# Designing an antibody Fv against a Gryllotalpicola LuxR family transcriptional regulator

Target sequence: MPEPHDDYDLTGRELQILGLLAHGLTAAAIGRYLRISDRTVRKHLENSYRKLHCSDRLVAVDRARAAGLLPKLPIVPPSAEARES

Starting Fv, with heavy and light chains each numbered sequentially: VH: EVQLVESGGGLVQPGGSLRLSCATSGYDFDDLELHWVRQAPGKGLEWVASIRVVFSRANYNQRFKGRFTISLDKSKRTAYLQMNSLRAEDTAVYYCASLQSPRRDYWGQGTLVTVSS VL: DIQMTQSPSSLSASVGDRVTITCRASQSVYFLGRNSLHWYQQKPGKAPKVLISYASRLQSGVPSRFSGSGSGTDFTLTISSLQPEDFATYYCQHRRSFPYTFGQGTKVEIK

Backbone model:
């Protein structure tokens, strides 16, 4: 079965953040997990939305997944606590 | 600017194995999507496999399923192509490439694999 | 898998000629607002070099005599005035889905 793939010039950090969003983590939880500020996470998300031509987190995650940019299996975070704000 | 250098090619007997290396520099390794593309002498280009470095997620051309495996050593900023059960038709120049538009494609110089008795 | 078929397989042309190469995909390569179809030039002994991305976007540093057009399944690379340095083999490639596939190539020879 062909697997979709399209390059939107997303960086590795942007893809990490989108992957964590796909697991339901908040921006604050993503920041704690990646050891960066909440503001930095939101800036990466703004850049990702622009590159994916959207303004909504659900659309962004859906497009990135549909474009084959995220893993098919869930990203396994180091701690289950990172999924809860 | 990404720089890609392939190594590990050479002469190998049918049924043998060989591991190719793709050393990278000039960019954050986790930002790369690395691809192996091969070209048999006098023939066209054939995509072999890829890996999205940040996730260690590999994809393979089903023509080579079970014989070729991509792996990474992030500390060395290097990707590997392990090729097993080699056949004469696997004789080709193997290129490592970063195929991430619009960051302009980057290609290595290629490494020759010859499978012959 | 999506198969890419180029025409012609080879051609001979004179400097200054207009050259047209076609590429047909067995399935549409249009996805999420873009045609994931790319054109490469390869000179003997060298790695391929991308000329055109997404059917029509000219890559930086590529002469404006190169252009691309088409949508869905049918695509064209045009060299408006062939120059001596354009002697090469040209490939189309899709990146719509894995596996990526290339056309069989078009060798452009100068008379």

All structures and binding outcomes here are computed predictions, and none has been measured in an assay.

## Design 1: heavy R52K

The starting Fv is the first reference, the best design so far against which each new one is compared. Heavy R52, in CDR-H2, rests against L15 on a target helix. With R52K, predicted binding is worse.

The variant cannot be placed reliably on the target, so its contacts are unknown. Lysine keeps the charge, which suggests that arginine's reach or flat guanidinium group matters here.

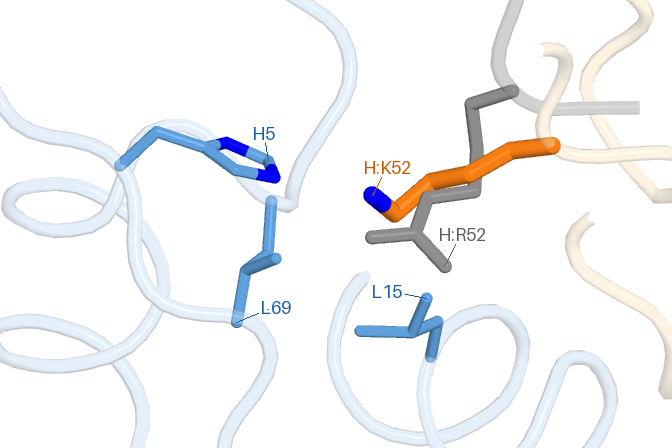
Heavy R52K near target H5, L15 and L69, with the old side chain gray, the new one orange and target residues blue. Only one of the repeated predictions is pictured each time, with dashes for its possible hydrogen bonds; only those that persist from model to model count as bonds in the text.

## Design 2: heavy F55D + R57T

In CDR-H2, heavy F55 lies against target L15, Q16, L70 and P71. Heavy R57 touches P71 and hydrogen-bonds to the backbone of target G68 and L70. This variant of the reference is predicted to be a weaker binder.

No dependable binding geometry emerges. Aspartate is probably ill suited to a largely nonpolar patch, and threonine may be too short to reach the target loop, but their effects cannot be separated.

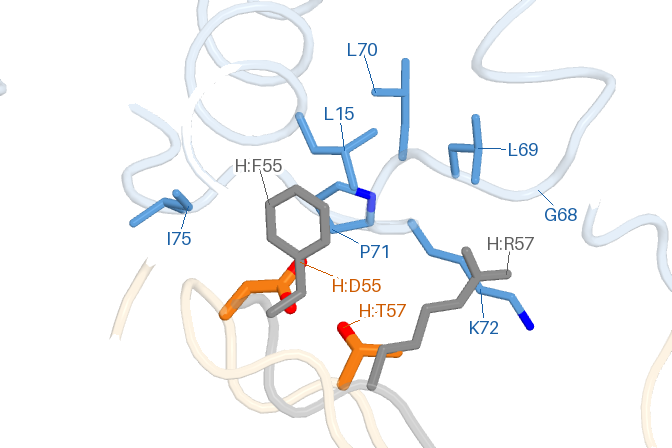
Heavy F55D + R57T with target L15, the G68 to K72 stretch and I75.

## Design 3: light F98D

Light F98, in CDR-L3, contacts target H5 and shares a backbone hydrogen bond with target E3. If it becomes aspartate, the Fv is expected to bind less strongly.

The modelled complex is too uncertain to interpret. The replacement probably hurts by removing an aromatic surface and bringing negative charge to the target's acidic N-terminal segment.

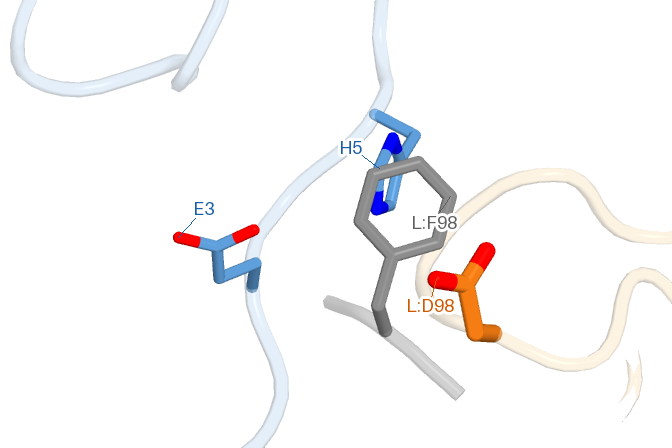
Light F98D beside target E3 and H5.

## Design 4: heavy E33K + light S97P

Heavy E33, in CDR-H1, touches and hydrogen-bonds to target H5. Light S97, in CDR-L3, sits against target P2 and E3. The prediction is that this pair binds more tightly, and it becomes the reference.

Heavy K33 only grazes target H5 and D7, light P97 only grazes E3, and light Y100 loses its contact with H5. These contacts do not explain the gain. Lysine may suit the acidic surroundings and proline may stiffen the loop, but neither can be credited alone.

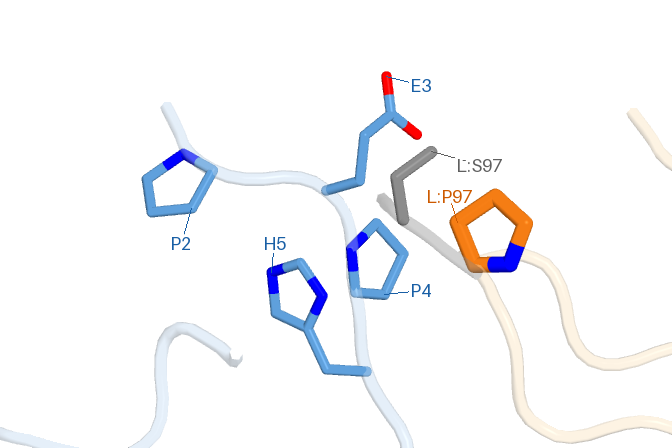
Light S97P alongside target P2, E3, P4 and H5.

## Design 5: heavy F55G + light F31L

Heavy F55 now covers target L15, Q16 and P71, while light F31, in CDR-L1, meets target H5 and A67. Predicted affinity falls sharply with the two replacements.

The Fv finds no reliable placement. Glycine removes a whole side chain and leucine exchanges a flat ring for a smaller, branched group, so lost packing at either site could be responsible.

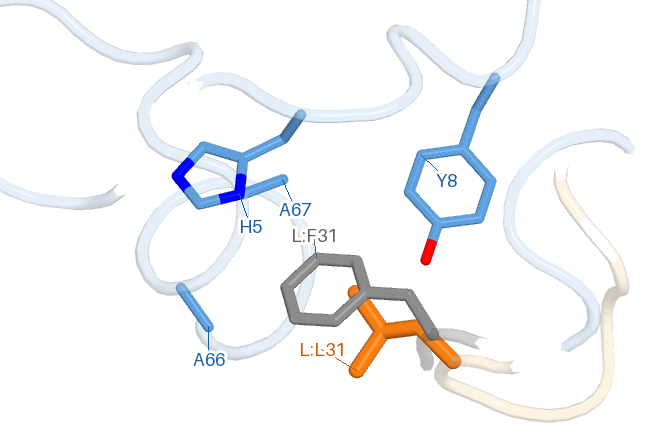
Light F31L, laid onto the earlier design's pose, with target H5, Y8, A66 and A67.

## Design 6: light S36Y

Light S36, in CDR-L1, makes only glancing contact with target D6. The computed result for S36Y is worse than for the reference.

Where the tyrosine would lie is uncertain. A plausible reading is that the space next to the target's N-terminal loop admits serine but not a large ring.

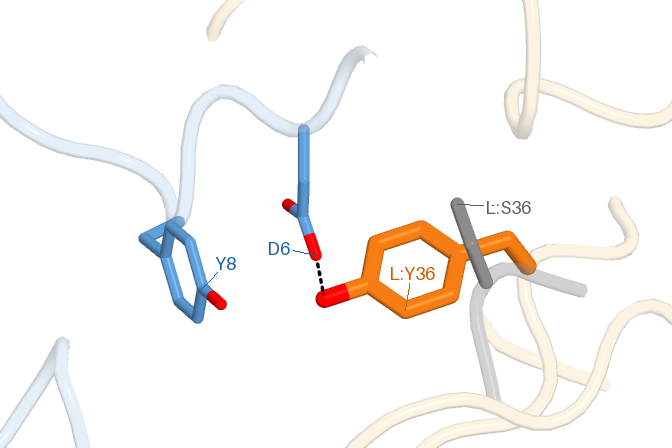
Light S36Y near target D6 and Y8.

## Design 7: heavy D31E + light L32R

Heavy D31, in CDR-H1, touches target T11 and hydrogen-bonds to the backbone of G12. Light L32, in CDR-L1, nestles against target Y8, A66 and A67, and its backbone hydrogen-bonds to Y8. The variant is predicted to be a much weaker binder than the reference.

No trustworthy complex is obtained. Glutamate may overshoot the start of the target helix, while arginine brings charge to a nonpolar contact near target R63. Either could account for the loss.

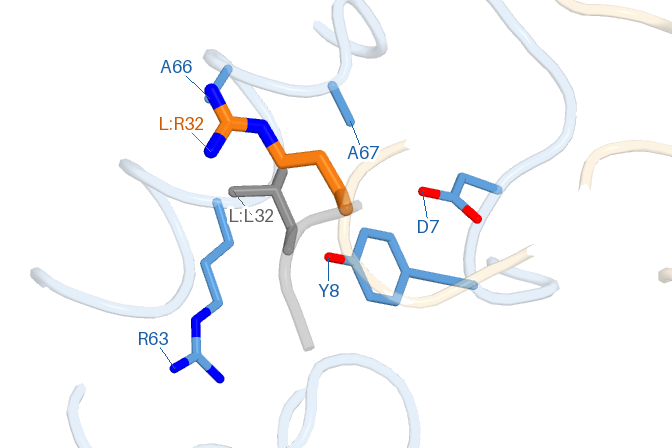
Light L32R among target D7, Y8, R63, A66 and A67.

## Design 8: light R34L + S36Y

Light R34, in CDR-L1, forms a salt bridge with target D6 and leans on Y8, while light S36 just reaches D6. With both replaced, the Fv is expected to bind less strongly.

Its position on the target is unresolved. Leucine cannot form the salt bridge, but S36Y is already unfavorable alone, so the cost of R34L remains unknown.

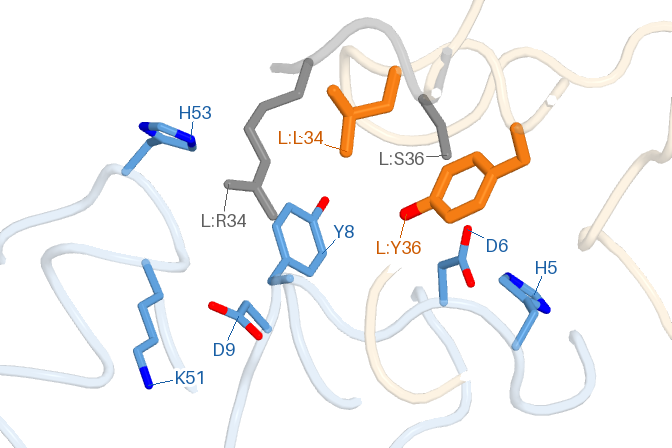
Light R34L + S36Y with target H5, D6, Y8, D9, K51 and H53.

## Design 9: heavy R57M

Heavy R57 hydrogen-bonds to the backbone of target G68 and L70. Predicted binding is tighter with methionine, and R57M joins the reference.

The Fv repositions, with heavy M57 lying against target L70 and P71. Heavy F55 gains contacts with target L70 and I75, and heavy P102 with H5, while light F31 leaves A67. A flexible nonpolar side chain probably suits this leucine- and proline-rich loop well enough to outweigh the lost hydrogen bonds.

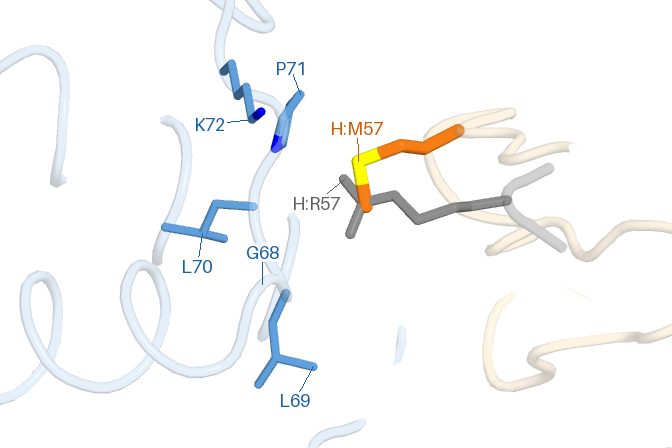
Heavy R57M beside target G68, L69, L70, P71 and K72.

## Design 10: heavy P102R + R103D

In CDR-H3, heavy P102 touches target H5 and heavy R103 makes a salt bridge with target D9. Modelled affinity worsens greatly with this pair.

The Fv moves, neither new residue keeps a consistent hold on the target, and light R95 loses a salt bridge with target D6. Reversing a charge near D9 and removing proline's constraint on the loop are both plausible causes.

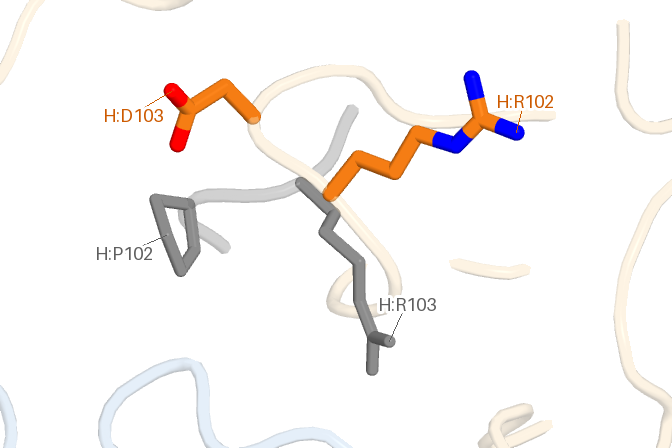
Heavy P102R + R103D, with the old binder laid onto the new pose and no target residue close enough to draw.

## Design 11: heavy K33R

Heavy K33 has no persistent contact with the target in the current reference. The predicted outcome for K33R is about equivalent, so lysine stays.

Arginine merely brushes target G68 and L69. It keeps the charge and adds little contact, which probably explains why the two are interchangeable.

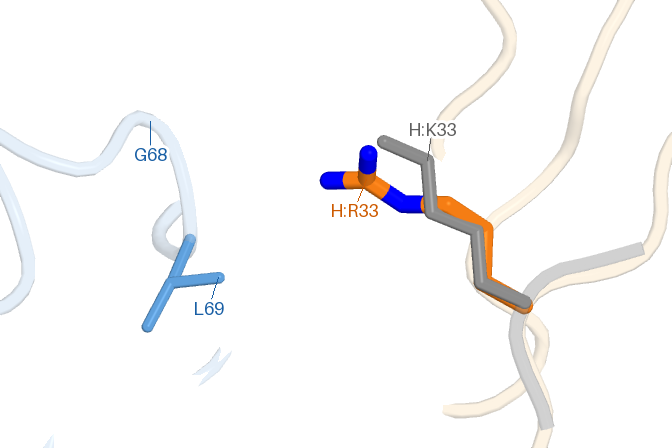
Heavy K33R near target G68 and L69.

## Design 12: light R57L

Light R57, in CDR-L2, forms a salt bridge with target E3. The leucine variant is predicted to be about as effective a binder as the reference, and it is not carried forward.

The salt bridge gives way to a faint contact with target P4. An ion pair so near the end of the target chain may be too mobile or exposed to contribute much.

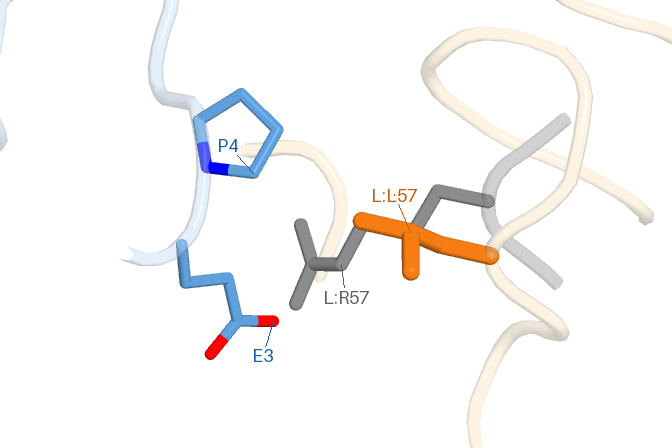
Light R57L next to target E3 and P4.

## Design 13: heavy F55Y

Heavy F55 is now surrounded by target L15, Q16, L70, P71 and I75. If it becomes tyrosine, the Fv is expected to bind far less strongly.

The complex is no longer predicted with confidence. Only a hydroxyl has been added, which suggests that the site lacks either room or a hydrogen-bond partner for it.

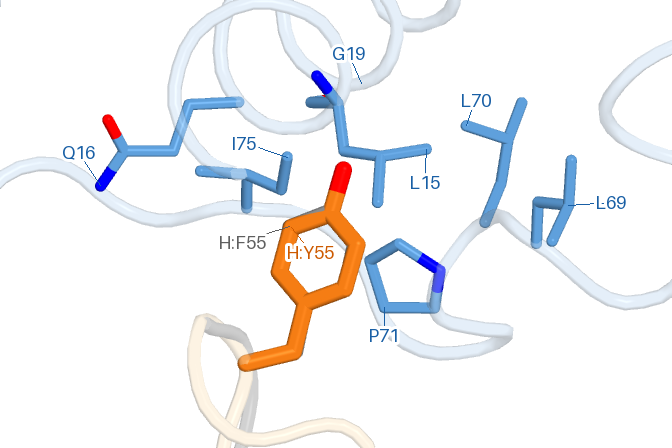
Heavy F55Y among target L15, Q16, G19, L69, L70, P71 and I75.

## Design 14: heavy F55M + S101V

Heavy F55 occupies the same patch, and heavy S101, in CDR-H3, lightly touches target H5, D6 and D7. The prediction is for much looser binding than the reference.

No convincing arrangement is found. Methionine may fill the patch less well than a rigid ring, or valine may suit its polar neighbors poorly. Neither replacement is tested alone.

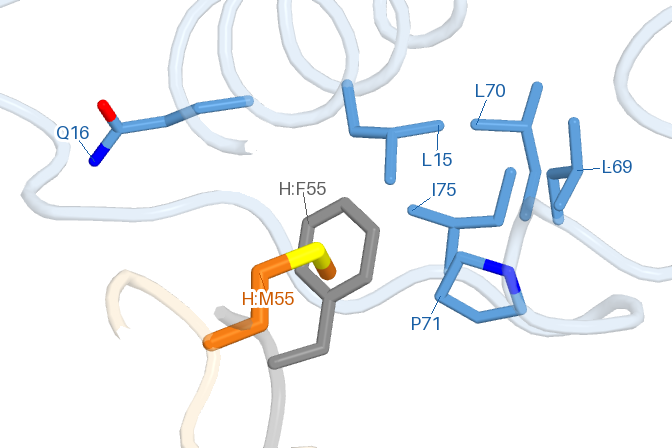
Heavy F55M with target L15, Q16, L69, L70, P71 and I75.

## Design 15: light R96S

Light R96, in CDR-L3, makes no lasting contact with the target in this reference. Predicted affinity improves greatly with serine, and the variant becomes the reference.

Light S96 sits against target H5 and hydrogen-bonds to H5 and Y8, and the Fv settles differently. Heavy D31 adds hydrogen bonds to the backbone of target G12 and R13, and heavy R52 adds one to the backbone of L10. Heavy V54 leaves target L15, heavy P102 leaves H5, and heavy R103 loses its salt bridge with D9. The small polar side chain probably allows a close fit that arginine obstructs.

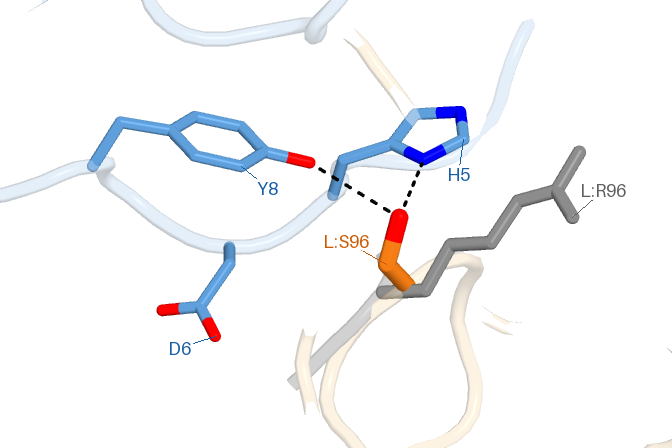
Light R96S with target H5, D6 and Y8, the old binder laid onto the new pose.

## Design 16: light G33H

Light G33, in CDR-L1, is only just in contact with target H53. The computed result for G33H matches the reference closely, so glycine stays.

The new histidine rests against target H53, but light F98 loses contact with target E3. The gain and loss may cancel, or both may matter little.

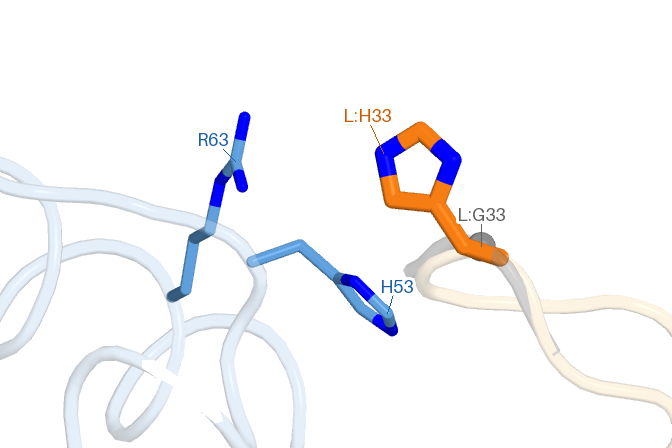
Light G33H near target H53 and R63.

## Design 17: heavy D31S + light Y100R

Heavy D31 hydrogen-bonds to the backbone of target G12 and R13. Light Y100, in CDR-L3, does so to the backbone of target H5. This variant is predicted to be a far weaker binder.

Heavy S31 keeps a bond to G12 but not R13, and light R100 has no stable partner on the target. Heavy R52 loses its bond to target L10, heavy M57 leaves L69 and light F31 leaves A66, although light L32 gains A67. The depleted hydrogen-bond network is a likely cause, with each replacement's share unknown.

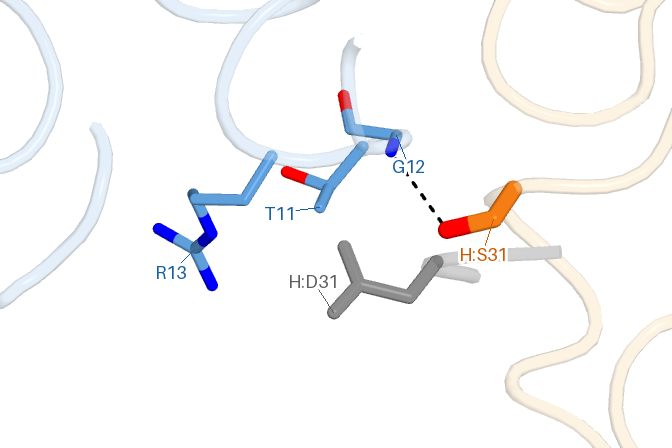
Heavy D31S beside target T11, G12 and R13.

## Design 18: light F31I + Y54F

Light F31 lies against target H5, A66 and A67. Light Y54, in CDR-L2, touches target D6 and Y8, hydrogen-bonding to D6 and to the backbone of Y8. With both replaced, the Fv is expected to bind much less strongly.

In the rearranged complex, light I31 scarcely reaches H5 and light F54 rests on target D7. Heavy D31 loses its backbone-to-backbone bond with target G12, heavy N59 leaves P4, and light R34 leaves Y8. Loss of either the ring at 31 or the hydroxyl at 54 could be to blame.

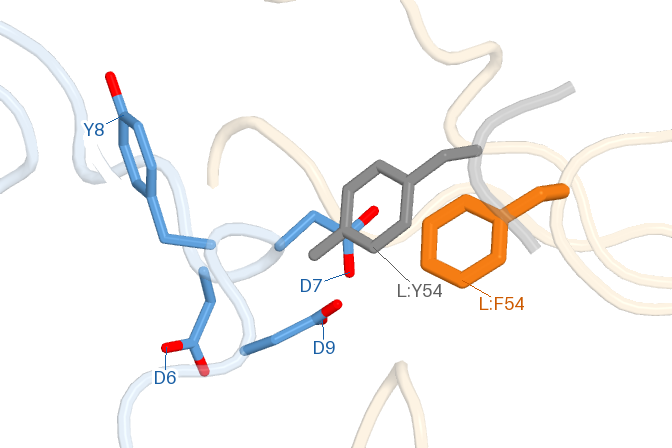
Light Y54F with target D6, D7, Y8 and D9.

## The resulting Fv

Design 15 is the best overall, carrying heavy E33K + R57M and light R96S + S97P. It is predicted to bind far better than the starting Fv, with a confidently modelled interface.

Final sequence: VH: EVQLVESGGGLVQPGGSLRLSCATSGYDFDDLKLHWVRQAPGKGLEWVASIRVVFSMANYNQRFKGRFTISLDKSKRTAYLQMNSLRAEDTAVYYCASLQSPRRDYWGQGTLVTVSS VL: DIQMTQSPSSLSASVGDRVTITCRASQSVYFLGRNSLHWYQQKPGKAPKVLISYASRLQSGVPSRFSGSGSGTDFTLTISSLQPEDFATYYCQHRSPFPYTFGQGTKVEIK

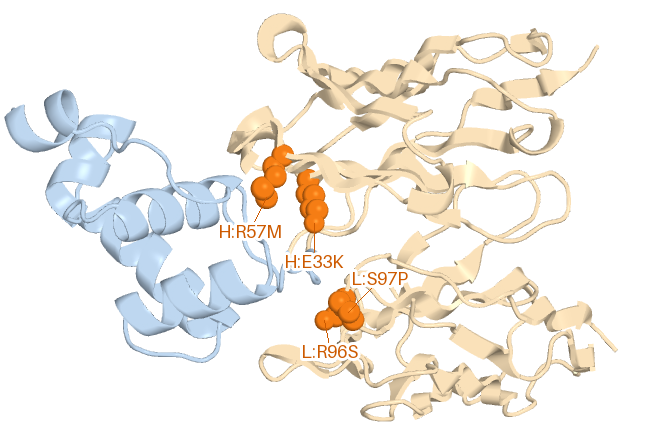
The whole final complex, with the target pale blue, the binder pale orange and side chains that differ from the start as orange spheres.

## What the target wants from a binder

At the nonpolar patch around target L15, L70 and P71, the predictions favor phenylalanine at heavy 55 and methionine at heavy 57. Every design that replaces heavy F55 fares worse, though only tyrosine is tested alone. Nearby, arginine is preferred to lysine at heavy 52, where it finally pairs with target D7. Heavy D31 bonds to the start of the helix at target G12 and R13.

Along target E3 to D9, the predictions favor close polar contacts: small serines at light 96 and 36, with aromatic F98 alongside. Light H38, Y54 and R95 also engage target D6, light Y100 bonds to H5, and light R34 pairs with D9. Light F31 and L32 provide nonpolar contacts reaching the helix from target R63 to A67. Support for heavy D31 and light F31, L32, R34, Y54 and Y100 comes from contacts and paired replacements only.

Heavy 33 accepts lysine or arginine, and light 33 and 57 each tolerate the replacement tried. The predictions argue against bulk at light 36 or 96, aspartate at light 98, and even an added hydroxyl at heavy 55.